# Designing a nanobody against ribosomal protein uL22

The surface this nanobody covers is mostly helix and flanking loops on the large ribosomal subunit protein uL22 from Actinomycetota. Every structure and binding effect described here is computed, not measured.

Target sequence: MRSRKPARPQATAKFVRVSARKARLVADLIRGKSVPEAQAILAFSTRAAAEPVRKVLESAMANADHNAGLDVRELYLTRVTIDEGPTMRRFRPRAQGRASRINKRTCHITIGLGPYGSEAGGRA

Starting nanobody: QVQLQESGGGLVQAGGSLRLSCAASGRLSDFHMVGWFRKAPGKEREFVAAIYLTKDILYYADSVKGRFAFSRDNAKNTVYLQMNSLKPEDTAVYYCVAKPKPTGGYNNRGDNIYWGQGTQVTVSS

Structure prediction before any mutation:
């Protein structure tokens, strides 16, 4: 069985060291926007999560360009989903030889591109 | 540091027009992008329009496309937003925003985003 996905450029970053909640704040600003508008929103964002989201968008754009020479300026972010990833547990050394546990949340970011209205993205 | 000064806001009836200006303290050629965001009470800031200055590419939010026009005057180091066919939902404080080009060496100007103080636009029905 072969899935036919080369007509839908997308990209996923897994295990991004940002909580799903923080990433969703950024994702909600760009979901459904044209690629040019999303680029502008991310370029002017001061949220830390904007950087990994921008990188995923850039990867999806490169996939669109590589696959068929699609004009990315005419594409929309038809899918923007954030899935919760594992919580990474770390031990931080402390003075007096004690260690403390810290929890680092992660998420998975997926961006898919297509013509306006071709697919609605879900929230993760 | 870069300073941005917006002007041209005010009260206008629906269907009317306003022209916003944003004067930069430096040369426009020193910026990668300049744009406009707006904030209405109870909403997050939203993108309105921007220019990618090195390629002269204009970006518009879908909600303003066809009604707003972005332009610039390099001699005056000023960008403009001509707002036509204004609607009550366009009511907001409009902010000019700029992202400078990176410079060589260690400095923070290329990583900074500069915001103006904002100008109020009120569109009455």
């Amino acid at each position: 069985m072969r899935s036919r996905k080369p007509a839908r450029p997308q990209a996923t970053a897994k295990f991004v060291r940002v909580s799903a909640r923080k990433a969703r704040l950024v994702a909600d600003l760009i979901r459904g926007k044209s690629v040019p508008e999303a680029q502008a929103i991310l370029a002017f964002s001061t949220r830390a999560a904007a950087e990994p989201v921008r990188k995923v968008l850039e990867s999806a754009m490169a996939n669109a360009d590589h696959n068929a020479g699609l004009d990315v300026r005419e594409l929309y972010l038809t899918r923007v989903t954030i899935d919760e990833g594992p919580t990474m547990r770390r031990f931080r050394p402390r003075a007096q030889g004690r260690a403390s546990r810290i929890n680092k949340r992660t998420c998975h970011i997926t961006i898919g591109l297509g013509p306006y209205g071709s697919e609605a993205g879900g929230r993760a | 540091q870069v300073q941005l000064q917006e002007s041209g806001g005010g009260l206008v009836q629906a269907g009317g027009s306003l022209r916003l200006s944003c004067a930069a303290s430096g040369r426009l050629s020193d910026f990668h992008m300049v744009g406009w965001f707006r904030k209405a009470p109870g909403k997050e800031r939203e993108f309105v329009a921007a220019i990618y200055l090195t390629k002269d590419i204009l970006y518009y939010a879908d909600s303003v496309k066809g009604r707003f026009a972005f332009s610039r005057d390099n001699a005056k180091n000023t960008v403009y937003l001509q707002m036509n066919s204004l609607k009550p939902e366009d009511t907001a404080v409009y902010y000019c925003v700029a992202k400078p080009k990176p410079t060589g060496g260690y400095n923070n100007r290329g990583d900074n985003i500069y915001w103006g103080q904002g100008t109020q636009v009120t569109v009455s029905s």

Numbering is sequential along each chain, without an antibody scheme. Initially, the binder's Met33, Phe37, Val97 and Ile113 gather around target Phe44, while its Phe47 and Tyr59 cover the stretch from target Pro36 to Ile41. Each round changes the parent, the best binder so far.

## G35M and K99M

Q: Are G35M and K99M predicted to improve or worsen binding?

A: They worsen it. In the parent, CDR1's Gly35 grazes target Phe44, and CDR3's Lys99 grazes target Ala43 and Phe44. The variant has no reliable placement. Added bulk or lost charge could be responsible.

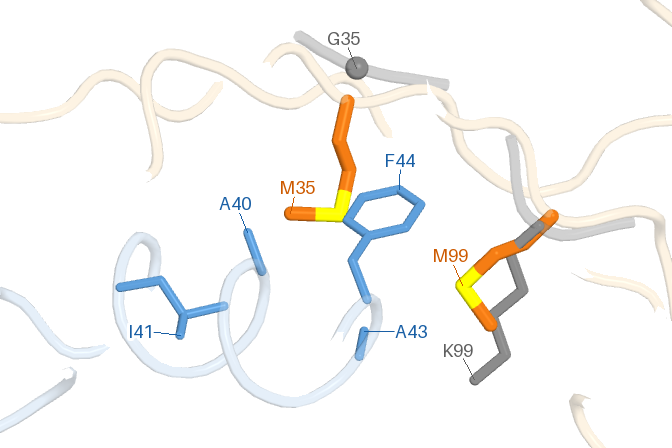
G35M and K99M, overlaid on the parent's pose near target Ala40, Ile41, Ala43 and Phe44, with old side chains gray, new ones orange and target residues blue. The close-ups each come from a single predicted structure, whose polar contacts are dashed; a bond that most other predictions lack is treated as absent in the text.

## M33W

Q: Is M33W expected to increase affinity?

A: Yes, a large increase is expected. In CDR1, Met33 lies against target Ala40 and Phe44, and tryptophan also reaches Ala43. Its broad ring probably covers this nonpolar patch more fully. Elsewhere, binder Tyr59 gains contact with target Gln39, and binder Asp62 gains hydrogen bonds to target Ser34. This variant becomes the parent.

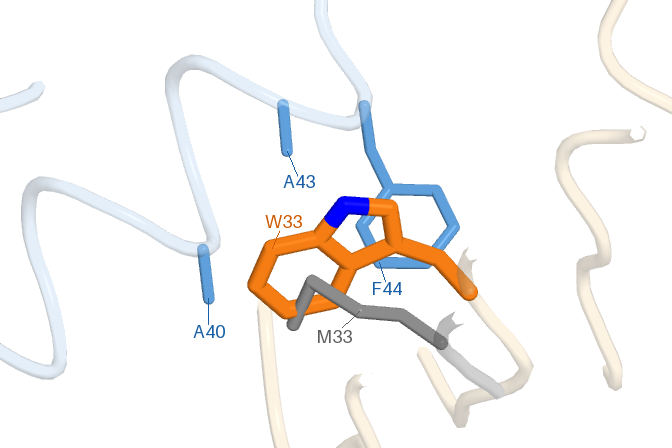
M33W beside target Ala40, Ala43 and Phe44.

## A50K and I113M

Q: How does the variant with A50K and I113M fare in the predictions?

A: It fares far worse. Ala50 in CDR2 and Ile113 in CDR3 both rest on target Phe44, and no dependable pose emerges once they are replaced. Burying lysine's charge there could be costly, though methionine may share the blame.

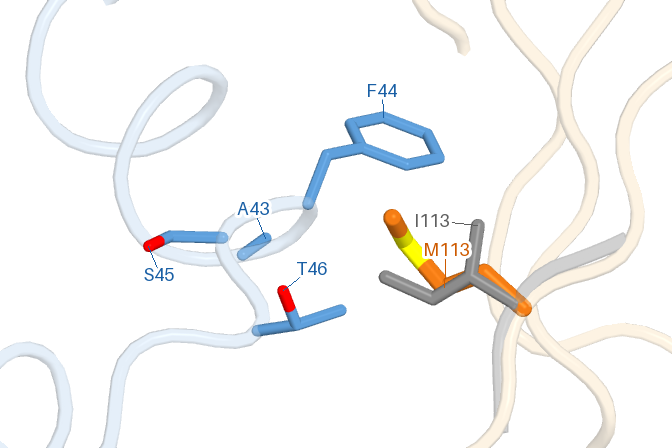
I113M, overlaid on the parent's pose near target Ala43, Phe44, Ser45 and Thr46.

## H32E

Q: Does H32E improve or worsen modelled binding?

A: It improves it. Neither histidine nor the negatively charged glutamate makes lasting contact with the target from this CDR1 position, so contacts do not explain the gain. H32E is carried forward.

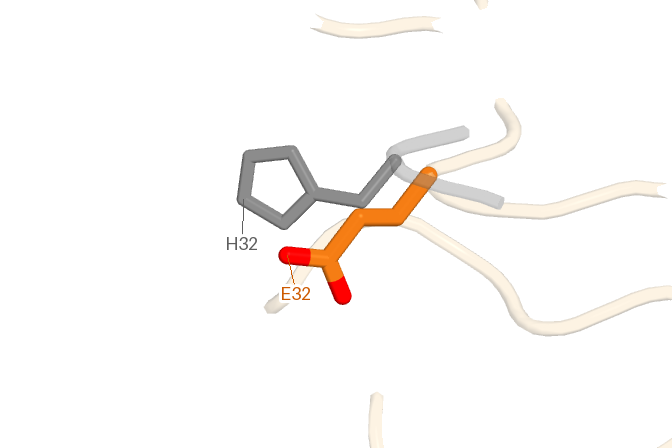
H32E, with no target residue close enough to draw.

## K99Q

Q: Is K99Q expected to raise affinity?

A: No, a large decrease is expected. The parent's Lys99 now hydrogen-bonds to the backbone of target Ala43, whereas the glutamine variant cannot be placed reliably. Glutamine can also donate hydrogen bonds, but is shorter and uncharged, and either difference may matter.

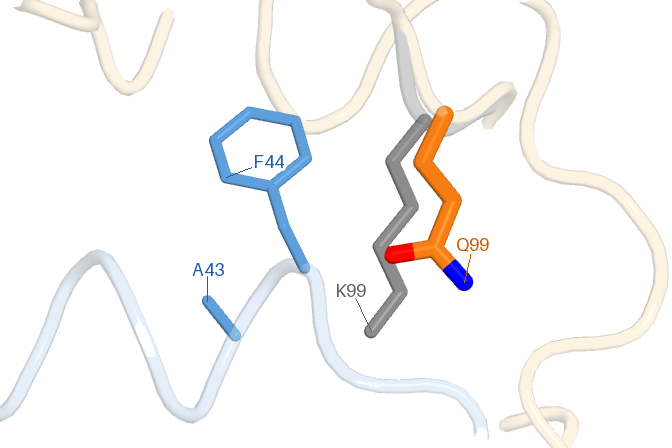
K99Q, overlaid on the parent's pose near target Ala43 and Phe44.

## Y52K and I113L

Q: How do Y52K and I113L compare with the parent in predicted binding?

A: They fare better. Position 52 in CDR2 has no steady target contact before or after, and Leu113 touches target Phe44 and Thr46 just as isoleucine does. Leucine's branching might fit better, but the contacts leave the gain unexplained and neither change can take sole credit. Both join the parent.

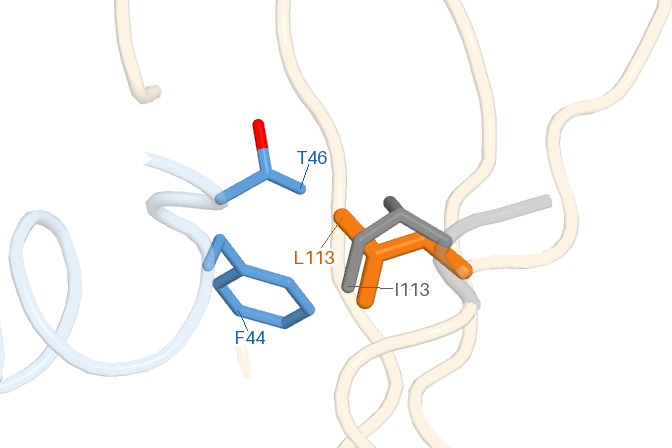
I113L beside target Phe44 and Thr46.

## K99Q and L113I

Q: Are K99Q and L113I computed to help or hurt binding?

A: They hurt it greatly. Gln99 keeps the hydrogen bond to target Ala43's backbone. Ile113 holds target Phe44 but loses Thr46, and binder Asp62 loses its bond to target Ser34's backbone. The changes are not separated here, but alongside K99Q alone, this suggests that lysine offers more than a hydrogen bond.

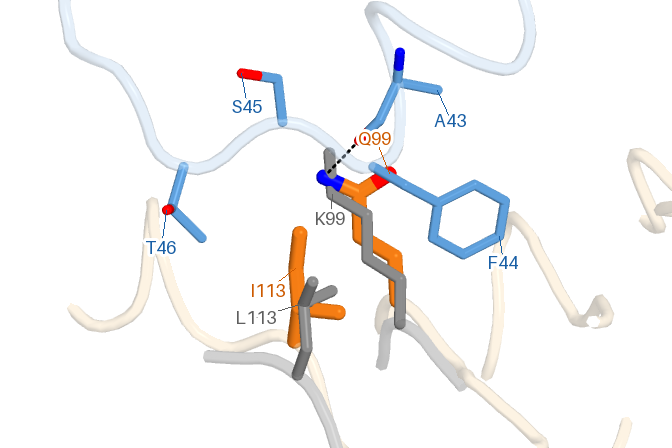
K99Q and L113I near target Ala43, Phe44, Ser45 and Thr46.

## G35A and A50I

Q: Should we expect higher affinity from G35A and A50I?

A: No, much lower affinity is expected. Binder Gly35 skims target Phe44 and binder Ala50 sits against it. With both enlarged, the pose becomes uncertain. The new side chains are nonpolar, so crowding seems likelier than mismatched polarity, though either change could be the cause.

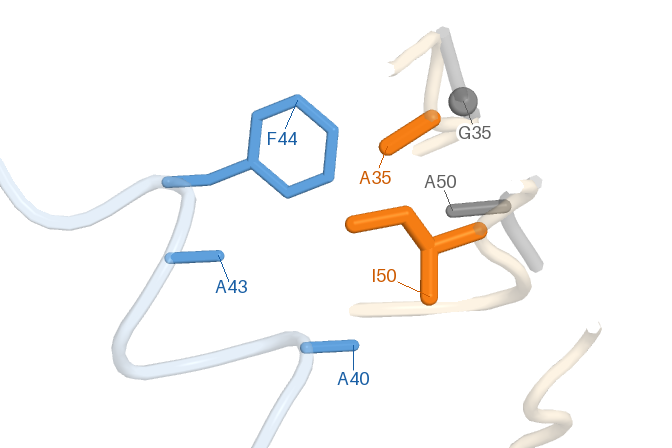
G35A and A50I, overlaid on the parent's pose near target Ala40, Ala43 and Phe44.

## D111E

Q: How does D111E fare against the parent in the model?

A: It fares about equally. Asp111 in CDR3 only brushes target Thr46, and glutamate, longer but equally charged, makes no steady contact. That marginal touch apparently contributes little. The parent keeps Asp111.

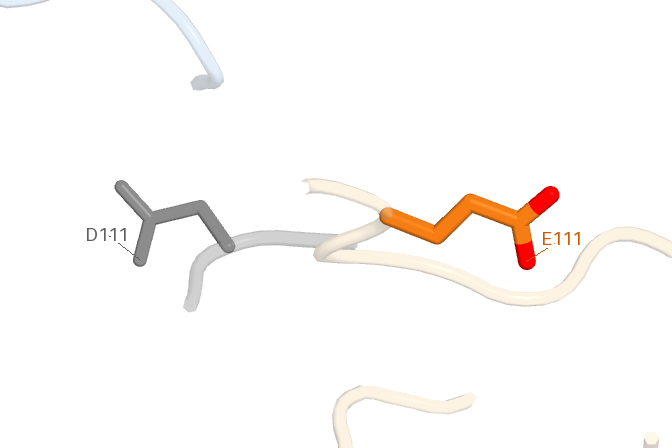
D111E, with the parent overlaid on the new pose and no target residue close enough to draw.

## V97F

Q: Is V97F predicted to strengthen or weaken binding?

A: It weakens it sharply. Val97 in CDR3 nestles against target Phe44, and phenylalanine leaves no trustworthy pose. Aromatic rings often pair well, but this one probably lacks room.

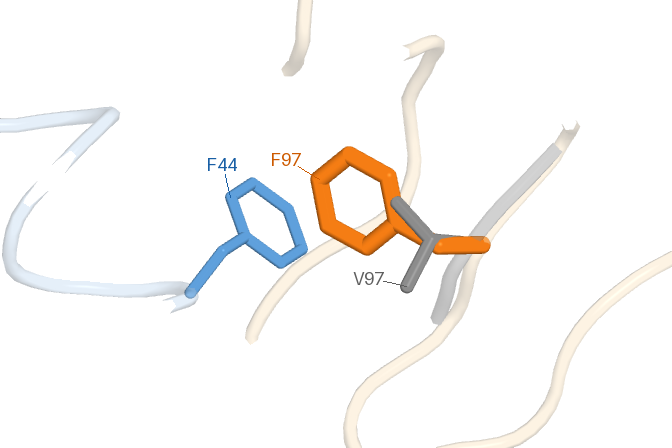
V97F, overlaid on the parent's pose beside target Phe44.

## Y59W

Q: Is an increase in affinity expected from Y59W?

A: No, a steep decrease is expected. Tyr59 in CDR2 lies across target Pro36, Gln39 and Ala40, while the tryptophan variant finds no convincing position. The site may suit tyrosine's particular shape, with the larger ring fitting poorly.

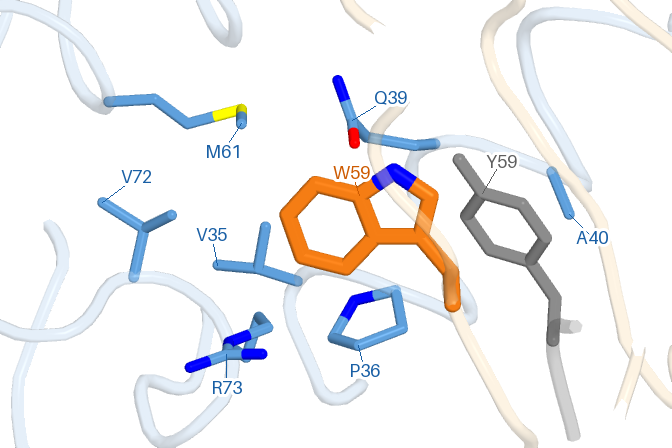
Y59W with target Val35, Pro36, Gln39, Ala40, Met61, Val72 and Arg73.

## W33A and V34I

Q: How does predicted binding with W33A and V34I compare with the parent's?

A: It is far worse, and the pose is uncertain. Alanine removes the ring covering target Ala40, Ala43 and Phe44, while isoleucine enlarges a CDR1 residue that hardly reaches Phe44. Given the M33W result, losing tryptophan is the likelier cause, although V34I is not tested alone.

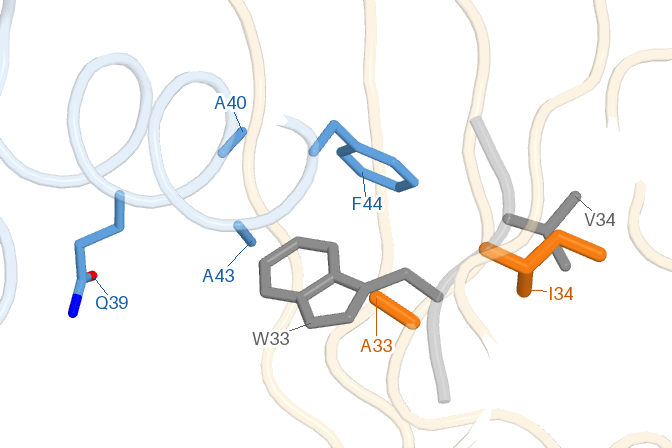
W33A and V34I near target Gln39, Ala40, Ala43 and Phe44.

## Y59S and V97I

Q: Do Y59S and V97I improve or worsen computed binding?

A: They worsen it greatly. Ser59 touches target Pro36 and hydrogen-bonds to its backbone, but gives up Gln39 and Ala40. Ile97 still meets target Phe44. Binder Trp33 gains target Gln39, but binder Ala50 loses target Phe44 and binder Asp62 loses its bonds to target Ser34. Both the missing ring and the bulkier isoleucine could unsettle the fit.

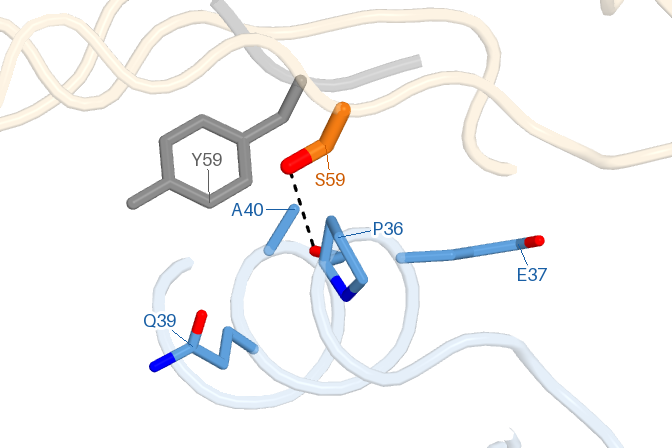
Y59S beside target Pro36, Glu37, Gln39 and Ala40.

## Y59Q and D111E

Q: Are Y59Q and D111E expected to increase affinity?

A: No, a large decrease is expected. Gln59 keeps target Pro36 and hydrogen-bonds to Gln39, but leaves Ala40, and Glu111 again has no steady contact. Binder Asp62 lets go of target Ser34, and binder Leu113 of target Thr46. Since D111E alone looks neutral, Y59Q is the likely cause: a hydrogen bond seems a poor substitute for tyrosine's packing.

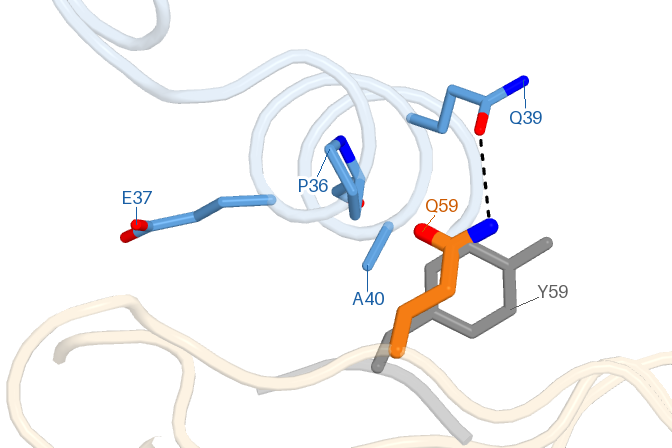
Y59Q beside target Pro36, Glu37, Gln39 and Ala40.

## L113F

Q: How is L113F predicted to fare against the parent?

A: It fares far worse. Phenylalanine touches target Phe44 and Thr46, as leucine does, so the contacts alone do not explain the loss. A rigid ring may sit less comfortably here than an aliphatic chain.

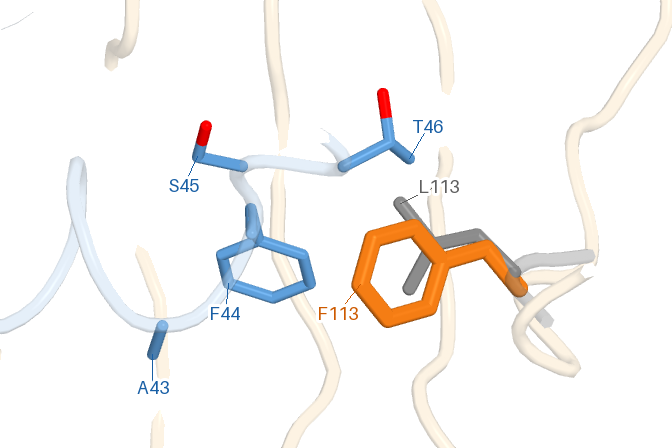
L113F near target Ala43, Phe44, Ser45 and Thr46.

## The resulting design

The best design carries H32E, M33W, Y52K and I113L. It has a confidently modelled interface and is predicted to bind far better than the starting nanobody.

Final sequence: QVQLQESGGGLVQAGGSLRLSCAASGRLSDFEWVGWFRKAPGKEREFVAAIKLTKDILYYADSVKGRFAFSRDNAKNTVYLQMNSLKPEDTAVYYCVAKPKPTGGYNNRGDNLYWGQGTQVTVSS

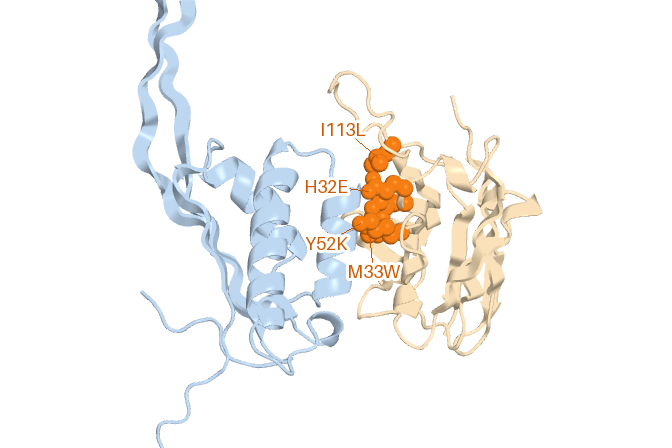
The final complex, with the target pale blue, the binder pale orange and side chains that differ from the start as orange spheres.

## What this target wants

The predictions favor close nonpolar packing around target Phe44. On the binder, that means a broad tryptophan at 33, small residues at 35 and 50, a compact valine at 97 and an aliphatic chain such as leucine at 113. The framework's Phe37 and Phe47, never varied, add aromatic packing.

They also favor binder Tyr59 across target Pro36, Gln39 and Ala40, and binder Lys99 reaching target Ala43's backbone. Binder Asp62 bonds to target Ser34 and Glu37, despite sharing Glu37's charge. Binder Glu32 and Lys52 accompany predicted gains without steady contacts.

The predictions argue against aromatic rings at binder positions 97 and 113, and against replacing Trp33, Tyr59 or Lys99. Enlarging binder Gly35 or Ala50 also looks risky, though those changes are tested only in pairs.